Substitutions in a minibinder against the repressor ArsR

The target is the DNA-binding transcriptional repressor ArsR from Methanotrichaceae.

Target sequence: MSYIVEPQDPCVERLARLTGDRCKAKNAARRLQALTATLDDLELAAEAEVSKAMGDPFRLAILQLLRDGELCVCEIMTALDNPQSSTSYHLSILKRAGLVKERKEGKWSRYRLSEGEVIEMMKLADLMMGDGWLPKKRSGSRYI

Starting minibinder: PTKEEVTEAFNEIMSKFLRLFDKRVKKMIKTIEEAGKKVEKSGGKSKDDKKQHAIAIVNLKMFIRFMISLMEMMIKQFLKKLKEAN

Backbone model:
Amino acid sequence: MSYIVEPQDPCVERLARLTGDRCKAKNAARRLQALTATLDDLELAAEAEVSKAMGDPFRLAILQLLRDGELCVCEIMTALDNPQSSTSYHLSILKRAGLVKERKEGKWSRYRLSEGEVIEMMKLADLMMGDGWLPKKRSGSRYI
Amino acid sequence: PTKEEVTEAFNEIMSKFLRLFDKRVKKMIKTIEEAGKKVEKSGGKSKDDKKQHAIAIVNLKMFIRFMISLMEMMIKQFLKKLKEAN
């Protein structure tokens, strides 16, 4: 009977076809709608943006370069041997994701990690990759 | 160096790292709260305010994940140097 105008719910129709049970399909559709109502499309899009920013080896290299302080685009280009357009693209992704901050200095842009605490934490981690954090015994001190 | 000297050096660096981590997290939580107040002021009708609130939350989540990775690297290096110590 197709004379009664029912709300067309593609989710119910698909589930009814898959399960062969319209009552089960209605219950499943209601559950799925309640679950999808808890999704925040804006939060998911933002999380994907930041995850994408971190998932590229080139952008990770940029973050590592910035551990020692602020760099201009030209310095980043030179360090990574990359064209300006590509470098600026990656920096814009990192900036949109909140991982770096841009400061305009005349006609040049400079980039840094978002806050000074991030800088110092990255420096501490880098210090541990070498031997500078270990106590040293120095020879050559004499008194006569 | 001795194992005790390596451990003390690591504890000092990790303590400093954790203090900086706490300070940054507190700032990021404040940013999330401020963005949430803007969404509340608009009655949830401003798409831009909702987007900025979501970005602030994701930034904190990603910051924590990144810092955990750094701590794992630091711990790995500590364990390496501890094995080499007397």
């Amino acid at each position: 009977m197709s004379y009664i105008v029912e709300p067309q719910d593609p989710c119910v129709e698909r589930l009814a076809r898959l399960t062969g049970d319209r009552c089960k399909a209605k219950n499943a559709a209601r559950r799925l709608q309640a679950l999808t109502a808890t999704l925040d499309d804006l939060e998911l899009a933002a999380e994907a943006e930041v995850s994408k920013a971190m998932g590229d080896p080139f952008r990770l290299a940029i973050l590592q370069l910035l551990r020692d302080g602020e760099l201009c685009v030209c310095e980043i280009m030179t360090a990574l041997d990359n064209p300006q357009s590509s470098t600026s693209y990656h920096l814009s992704i990192l900036k949109r994701a909140g991982l770096v901050k841009e400061r305009k200095e005349g006609k040049w842009s400079r980039y840094r990690l978002s806050e000074g605490e991030v800088i110092e934490m990255m420096k501490l981690a880098d210090l541990m990759m070498g031997d500078g954090w270990l106590p040293k015994k120095r020879s050559g001190s004499r008194y006569i | 160096p001795t194992k005790e000297e390596v451990t003390e050096a690591f504890n000092e660096i990790m303590s400093k790292f954790l203090r900086l981590f706490d300070k940054r997290v507190k700032k990021m939580i404040k940013t999330i709260e401020e963005a949430g107040k803007k969404v509340e002021k608009s009655g949830g009708k401003s798409k831009d305010d909702k987007k900025q609130h979501a970005i602030a939350i994701v930034n904190l989540k990603m910051f924590i994940r990144f810092m955990i990775s750094l701590m794992e690297m630091m711990i790995k290096q500590f364990l390496k140097k501890l094995k080499e110590a007397n």

Every structure and binding outcome described here comes from computation rather than experiment.

The first step is Leu20→Asp/Phe63→Ile/Leu70→Ile. The binder's Leu20 lies against the target's Glu117, Glu120 and Met121, Phe63 covers Val118 and Met121, and Leu70 grazes Met122 and Ala125. Together the substitutions are predicted to hurt binding, so the start remains the parent sequence. The variant cannot be placed reliably. An aspartate beside glutamates could be repelled, but its effect is not isolated.

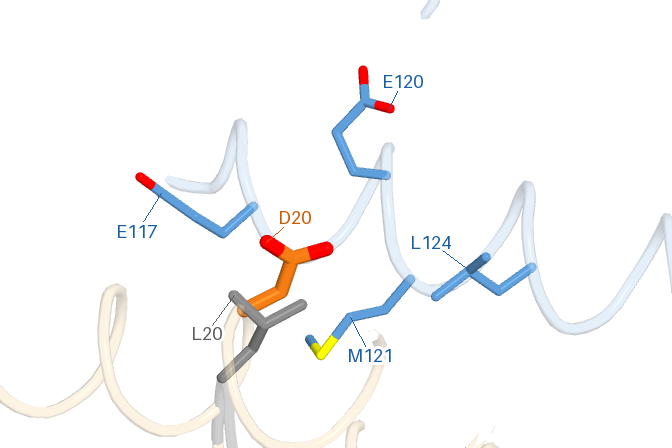
Leu20→Asp beside target Glu117, Glu120, Met121 and Leu124, with the old side chain gray, the new one orange and target residues blue. Throughout, dashed lines are the polar contacts of just the one model drawn; the text counts only contacts that most of the models share.

Next comes Phe10→Ile/Gln77→Arg. Phe10 rests on the target's Met128, while Gln77 hydrogen-bonds to that residue's backbone and contacts both it and Met129. With this pair in place, the binder is predicted to underperform the parent sequence. No reliable pose emerges, leaving the cause open.

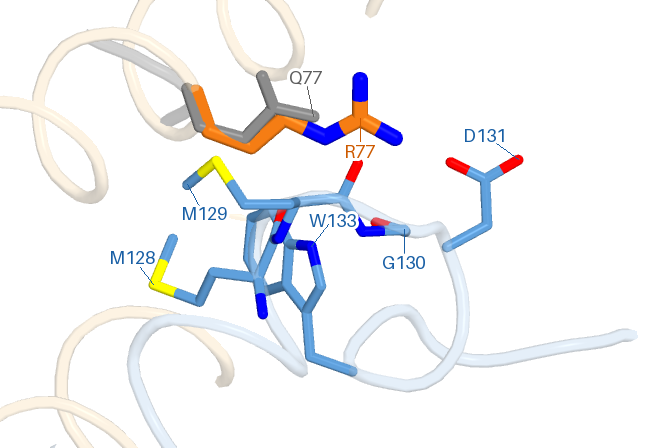
Gln77→Arg, overlaid on the parent's pose, near target Met128, Met129 and Asp131.

Lys27→Arg alters a lysine that leans on the target's Glu117 and forms a salt bridge with it. Here, computed binding stays where it was. Arginine keeps the bridge, which probably explains the tie, and binder Glu5 pairs with target Arg138. Ties, like losses, are not carried forward.

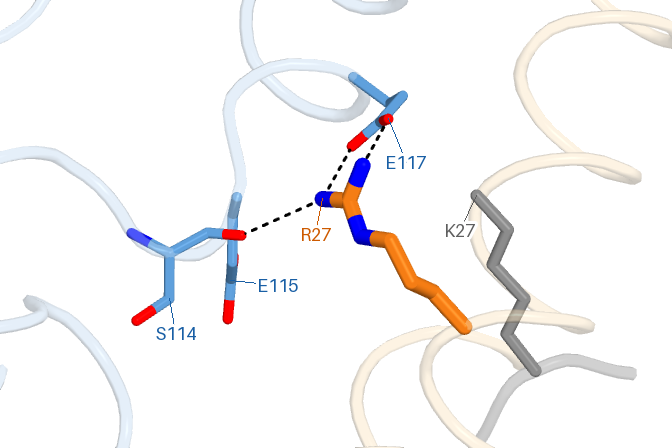
Lys27→Arg with target Ser114, Glu115 and Glu117.

In Ala9→Thr/Phe63→Leu/Lys81→Arg, Ala9 starts on the target's Trp133 and Phe63 on Val118 and Met121, while Lys81 bridges to Asp131 and lies along Trp133 and Leu134. Predicted binding stays put. Thr9 adds target Pro135, Arg81 preserves the lysine's contacts, and Leu63 only skims the surface. Small gains and losses may cancel.

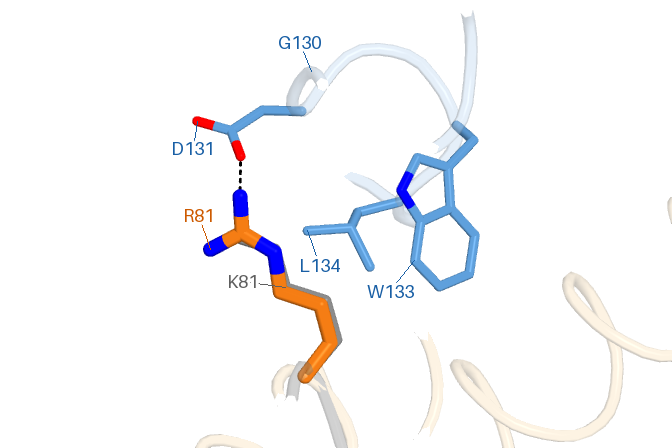
Lys81→Arg near target Asp131, Trp133 and Leu134, with the old binder overlaid on the new pose.

Lys51→Leu/Phe66→Leu/Met67→Ala changes the second helix, where Lys51 hardly reaches the target's Leu42, Phe66 contacts Met122 and Met67 contacts Met121. Introduced into the parent sequence, the set produces a predicted gain in binding and is kept. Leu51 settles on target Ala45 and Ala46, while Leu66 and Ala67 make only glancing contact. Binder Phe21 now meets target Met121, Ile55 meets Ala97, and Asn59 hydrogen-bonds to the Ala97 backbone. Leucine plausibly suits the nonpolar alanine patch, though the credit belongs to the whole set.

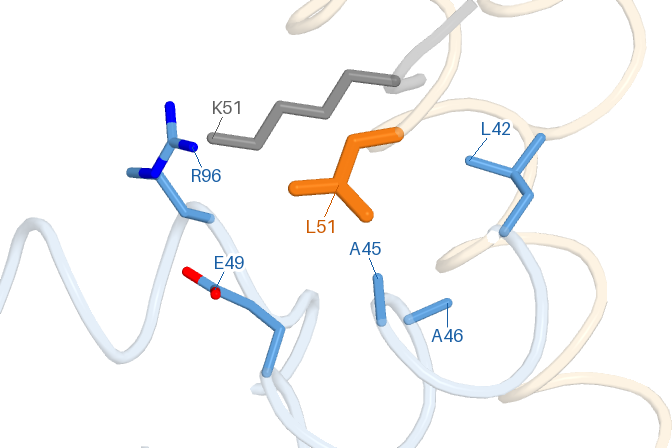
Lys51→Leu among target Leu42, Ala45, Ala46, Glu49 and Arg96.

The next step is Lys27→Val/Met73→Lys. Lys27 bridges to the target's Glu117 but also sits near its positive Arg112, and Met73 touches Met129. With both substitutions, the binder outperforms the parent sequence in the prediction and replaces it. Val27 just brushes target Lys101, and Lys73 still lies on Met129. Relief of charge repulsion may outweigh the lost salt bridge, although neither substitution is tested alone.

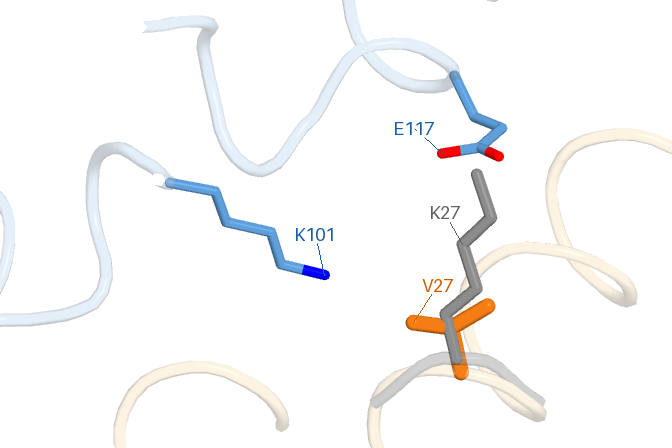
Lys27→Val with target Lys101 and Glu117.

Glu5→Phe/Lys81→Tyr replaces a glutamate at the edge of the target's Pro135 and the lysine paired with its Asp131. For this pair, modelled binding gets worse. Phe5 rests on Pro135, and Tyr81 hydrogen-bonds to Asp131 and the Gly130 backbone while retaining Trp133. However, the salt bridge is gone, and both position 81 and binder Val6 lose target Leu134. The new contacts may not repay those losses.

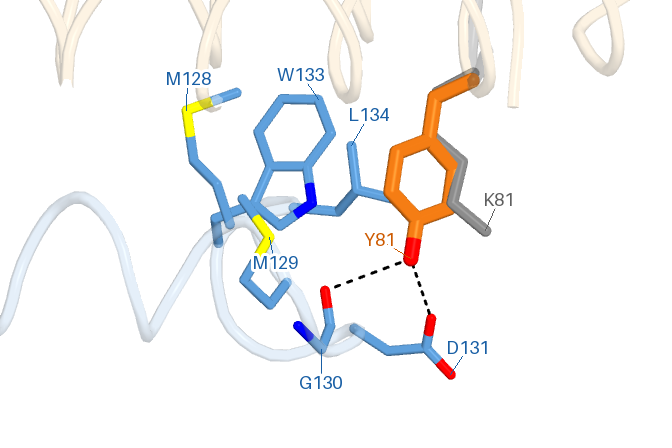
Lys81→Tyr near target Gly130, Asp131, Trp133 and Leu134.

Arg24→Ala removes a well-connected side chain: the arginine bridges to the target's Glu117, contacts Glu115 and hydrogen-bonds to the Ser114 backbone, with the target's Lys101 close by. Predicted binding goes up, and the alanine joins the parent sequence. Ala24 still touches Glu117, and binder Met28 now reaches Glu115. The arginine's bulk and its repulsion from Lys101 probably cost more than its polar contacts return.

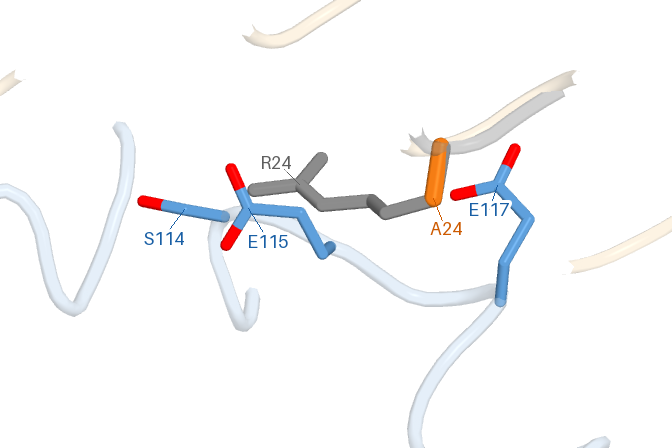
Arg24→Ala with target Ser114, Glu115 and Glu117.

Asn59→Tyr replaces the residue hydrogen-bonded to the backbone of the target's Ala97. It is computed to hurt binding severely. Tyr59 lies over Gly98 and Leu99 in the adjoining target loop and bonds to the Leu99 backbone instead. The site seems to prefer a compact amide directed at Ala97.

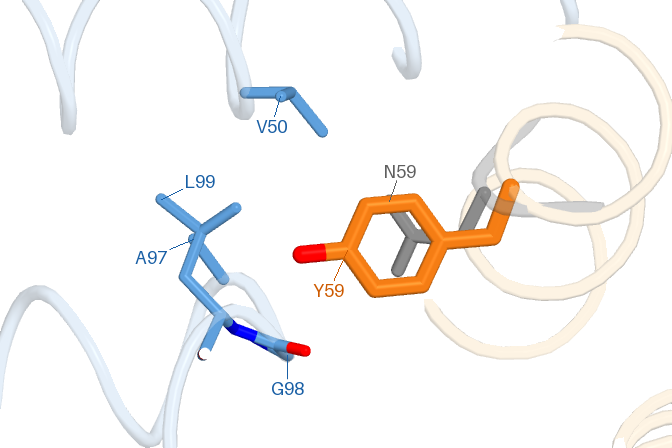
Asn59→Tyr beside target Val50, Ala97, Gly98 and Leu99.

Met28→Lys/Lys50→Ile/Asn59→Val changes that asparagine again, along with Met28, which sits on the target's Glu115, and Lys50, on its Leu42. This binder is predicted to fall far short of the parent sequence. Lys28 gains a salt bridge to Glu115 and Ile50 keeps Leu42, but Val59 makes little contact and its side chain cannot hydrogen-bond. Loss of the Ala97 bond, shared with the tyrosine variant, is a likely contributor.

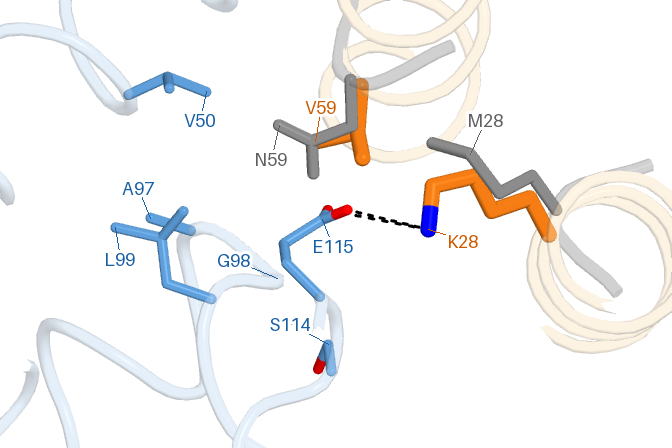
Asn59→Val and Met28→Lys with target Val50, Ala97, Leu99 and Glu115.

Met74→Phe alters a residue nestled against the target's Ala125 and Met128. Expected binding drops sharply. The ring contacts Met128 and Trp133 but leaves Ala125. Its neighbours gain some contacts, yet binder Val6, Phe10 and Leu20 lose target Leu134, Met128 and Glu117, respectively. A rigid ring apparently disturbs packing that flexible methionine allows.

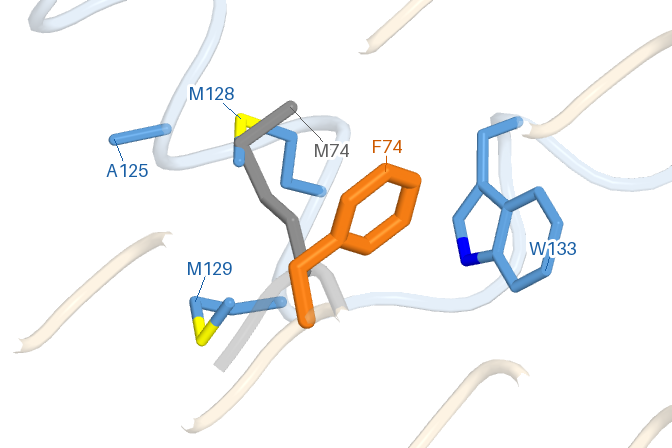
Met74→Phe among target Ala125, Met128, Met129 and Trp133.

Glu5→Lys reverses the charge of a residue that only grazes the target's Pro135. In the parent sequence, it produces no net change in predicted binding. Lys5 makes fuller contact with Pro135, but this peripheral position seems to contribute little with either charge.

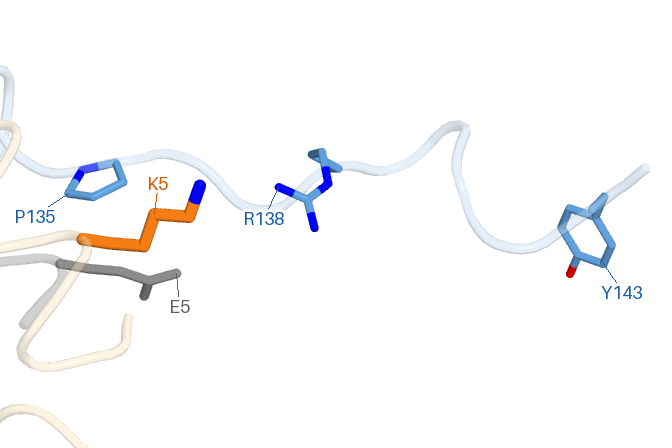
Glu5→Lys near target Pro135, Arg138 and Tyr143.

Ala67→Ile enlarges a side chain that scarcely reaches the target's Met121. It neither helps nor hurts computed binding. Ile67 now contacts Met121 while binder Leu70 loses it, so one contact probably just replaces another.

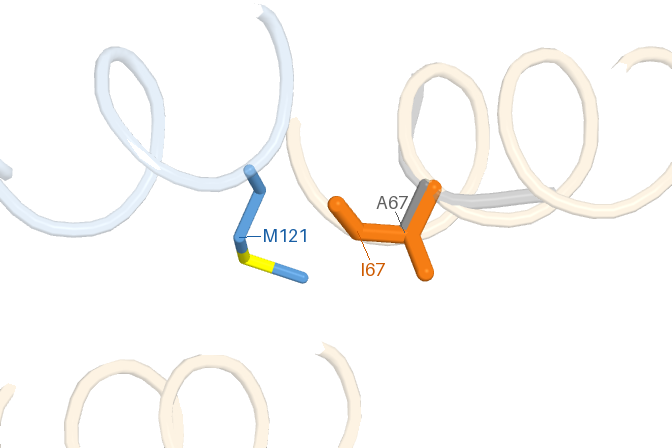
Ala67→Ile beside target Met121.

Leu20→Pro changes the first-helix residue lying on the target's Glu117, Glu120 and Met121. With proline in place, the binder is predicted to match the parent sequence. Pro20 keeps the same partners, and binder Leu66 picks up target Val118. The retained packing may explain the tie, although proline ordinarily strains a helix.

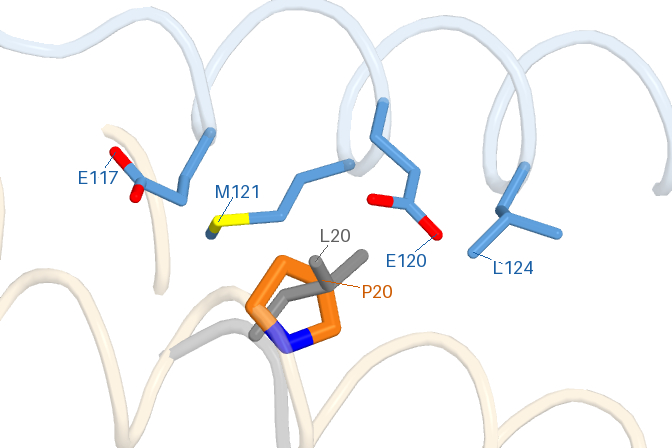
Leu20→Pro with target Glu117, Glu120, Met121 and Leu124.

In Pro1→Val/Asn59→Trp, the original proline touches the target's Pro135 and the asparagine bonds to its Ala97. Here, modelled binding gets worse. Val1 keeps Pro135, and Trp59 retains the Ala97 bond while spreading over target Val50, Gly98 and Leu99. Binder Val58, however, loses target Ala46. Size may therefore matter at position 59 as well as hydrogen bonding, though Val1 could share the blame.

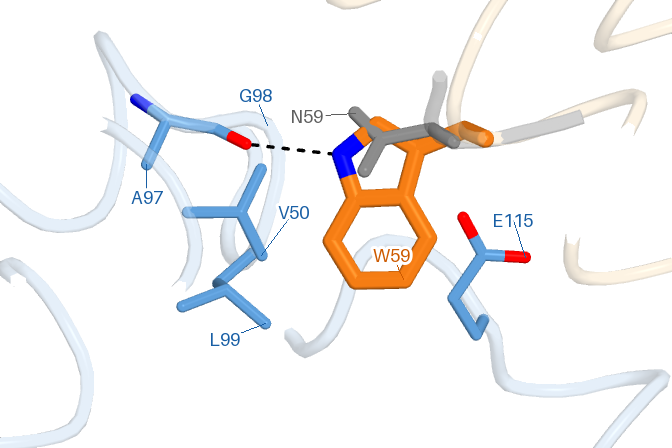
Asn59→Trp among target Val50, Ala97, Gly98, Leu99 and Glu115.

Ala24→Val/Gln77→Asn/Asn86→Gln involves the alanine on the target's Glu117, the glutamine on its Met128 and Met129, and a terminal residue with no steady partner. Predicted binding holds level. Val24 adds target Glu115 and Val118, Asn77 keeps the Met128 backbone bond but gives up the packing, and Gln86 remains unengaged. The changes may offset each other.

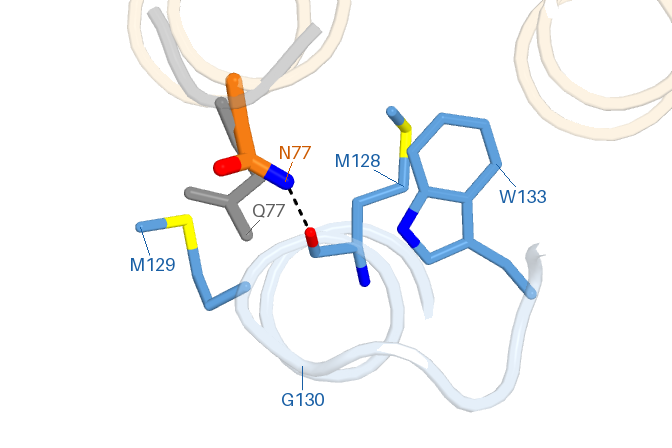
Gln77→Asn near target Met128, Met129, Gly130 and Trp133.

The best design of the series carries Arg24→Ala/Lys27→Val/Lys51→Leu/Phe66→Leu/Met67→Ala/Met73→Lys. It is predicted to bind far better than the start, and its interface is modelled with confidence.

Final sequence: PTKEEVTEAFNEIMSKFLRLFDKAVKVMIKTIEEAGKKVEKSGGKSKDDKLQHAIAIVNLKMFIRLAISLMEKMIKQFLKKLKEAN

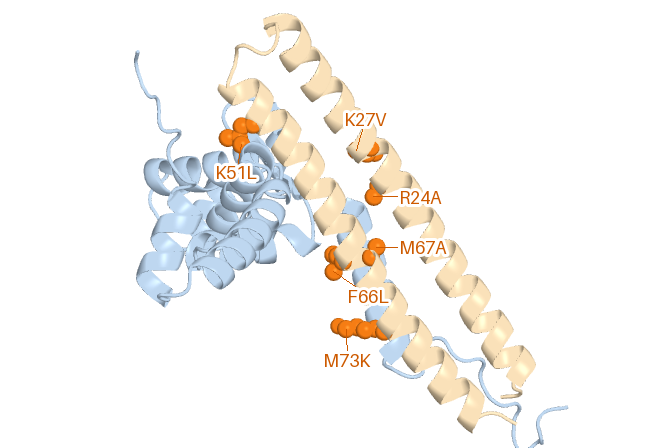
The final complex, with the target pale blue, the binder pale orange and side chains that differ from the start as orange spheres.

The predictions favor a largely nonpolar binder face against the target helix running from Glu117 to Met129. Binder Phe10, Ile13, Phe17, Leu20, Phe21, Phe63, Leu70 and Met74 supply it, with flexible methionine strongly preferred to phenylalanine at 74. Binder Leu51, Ile55, Val58 and Met62 extend that face over the target's Ala45, Ala46 and Val50, while Val6 and Ala9 cover its Trp133.

The favored polar contacts are a compact amide at binder position 59 for the target's Ala97 backbone, an amide at 77 for the Met128 backbone, and lysine or arginine at 81 for Asp131. Binder Lys23, Asp48 and Lys61 also form salt bridges, though these positions are never varied. At binder positions 24 and 27, near the target's Lys101 and Arg112, the predictions lean toward small neutral residues even at the price of salt bridges. They argue against aromatic rings at 59 and 74 and against giving up the Ala97 bond. More tentatively, since these appear only in combinations, they also disfavor aspartate at 20, isoleucine at 10, arginine at 77 and tyrosine at 81.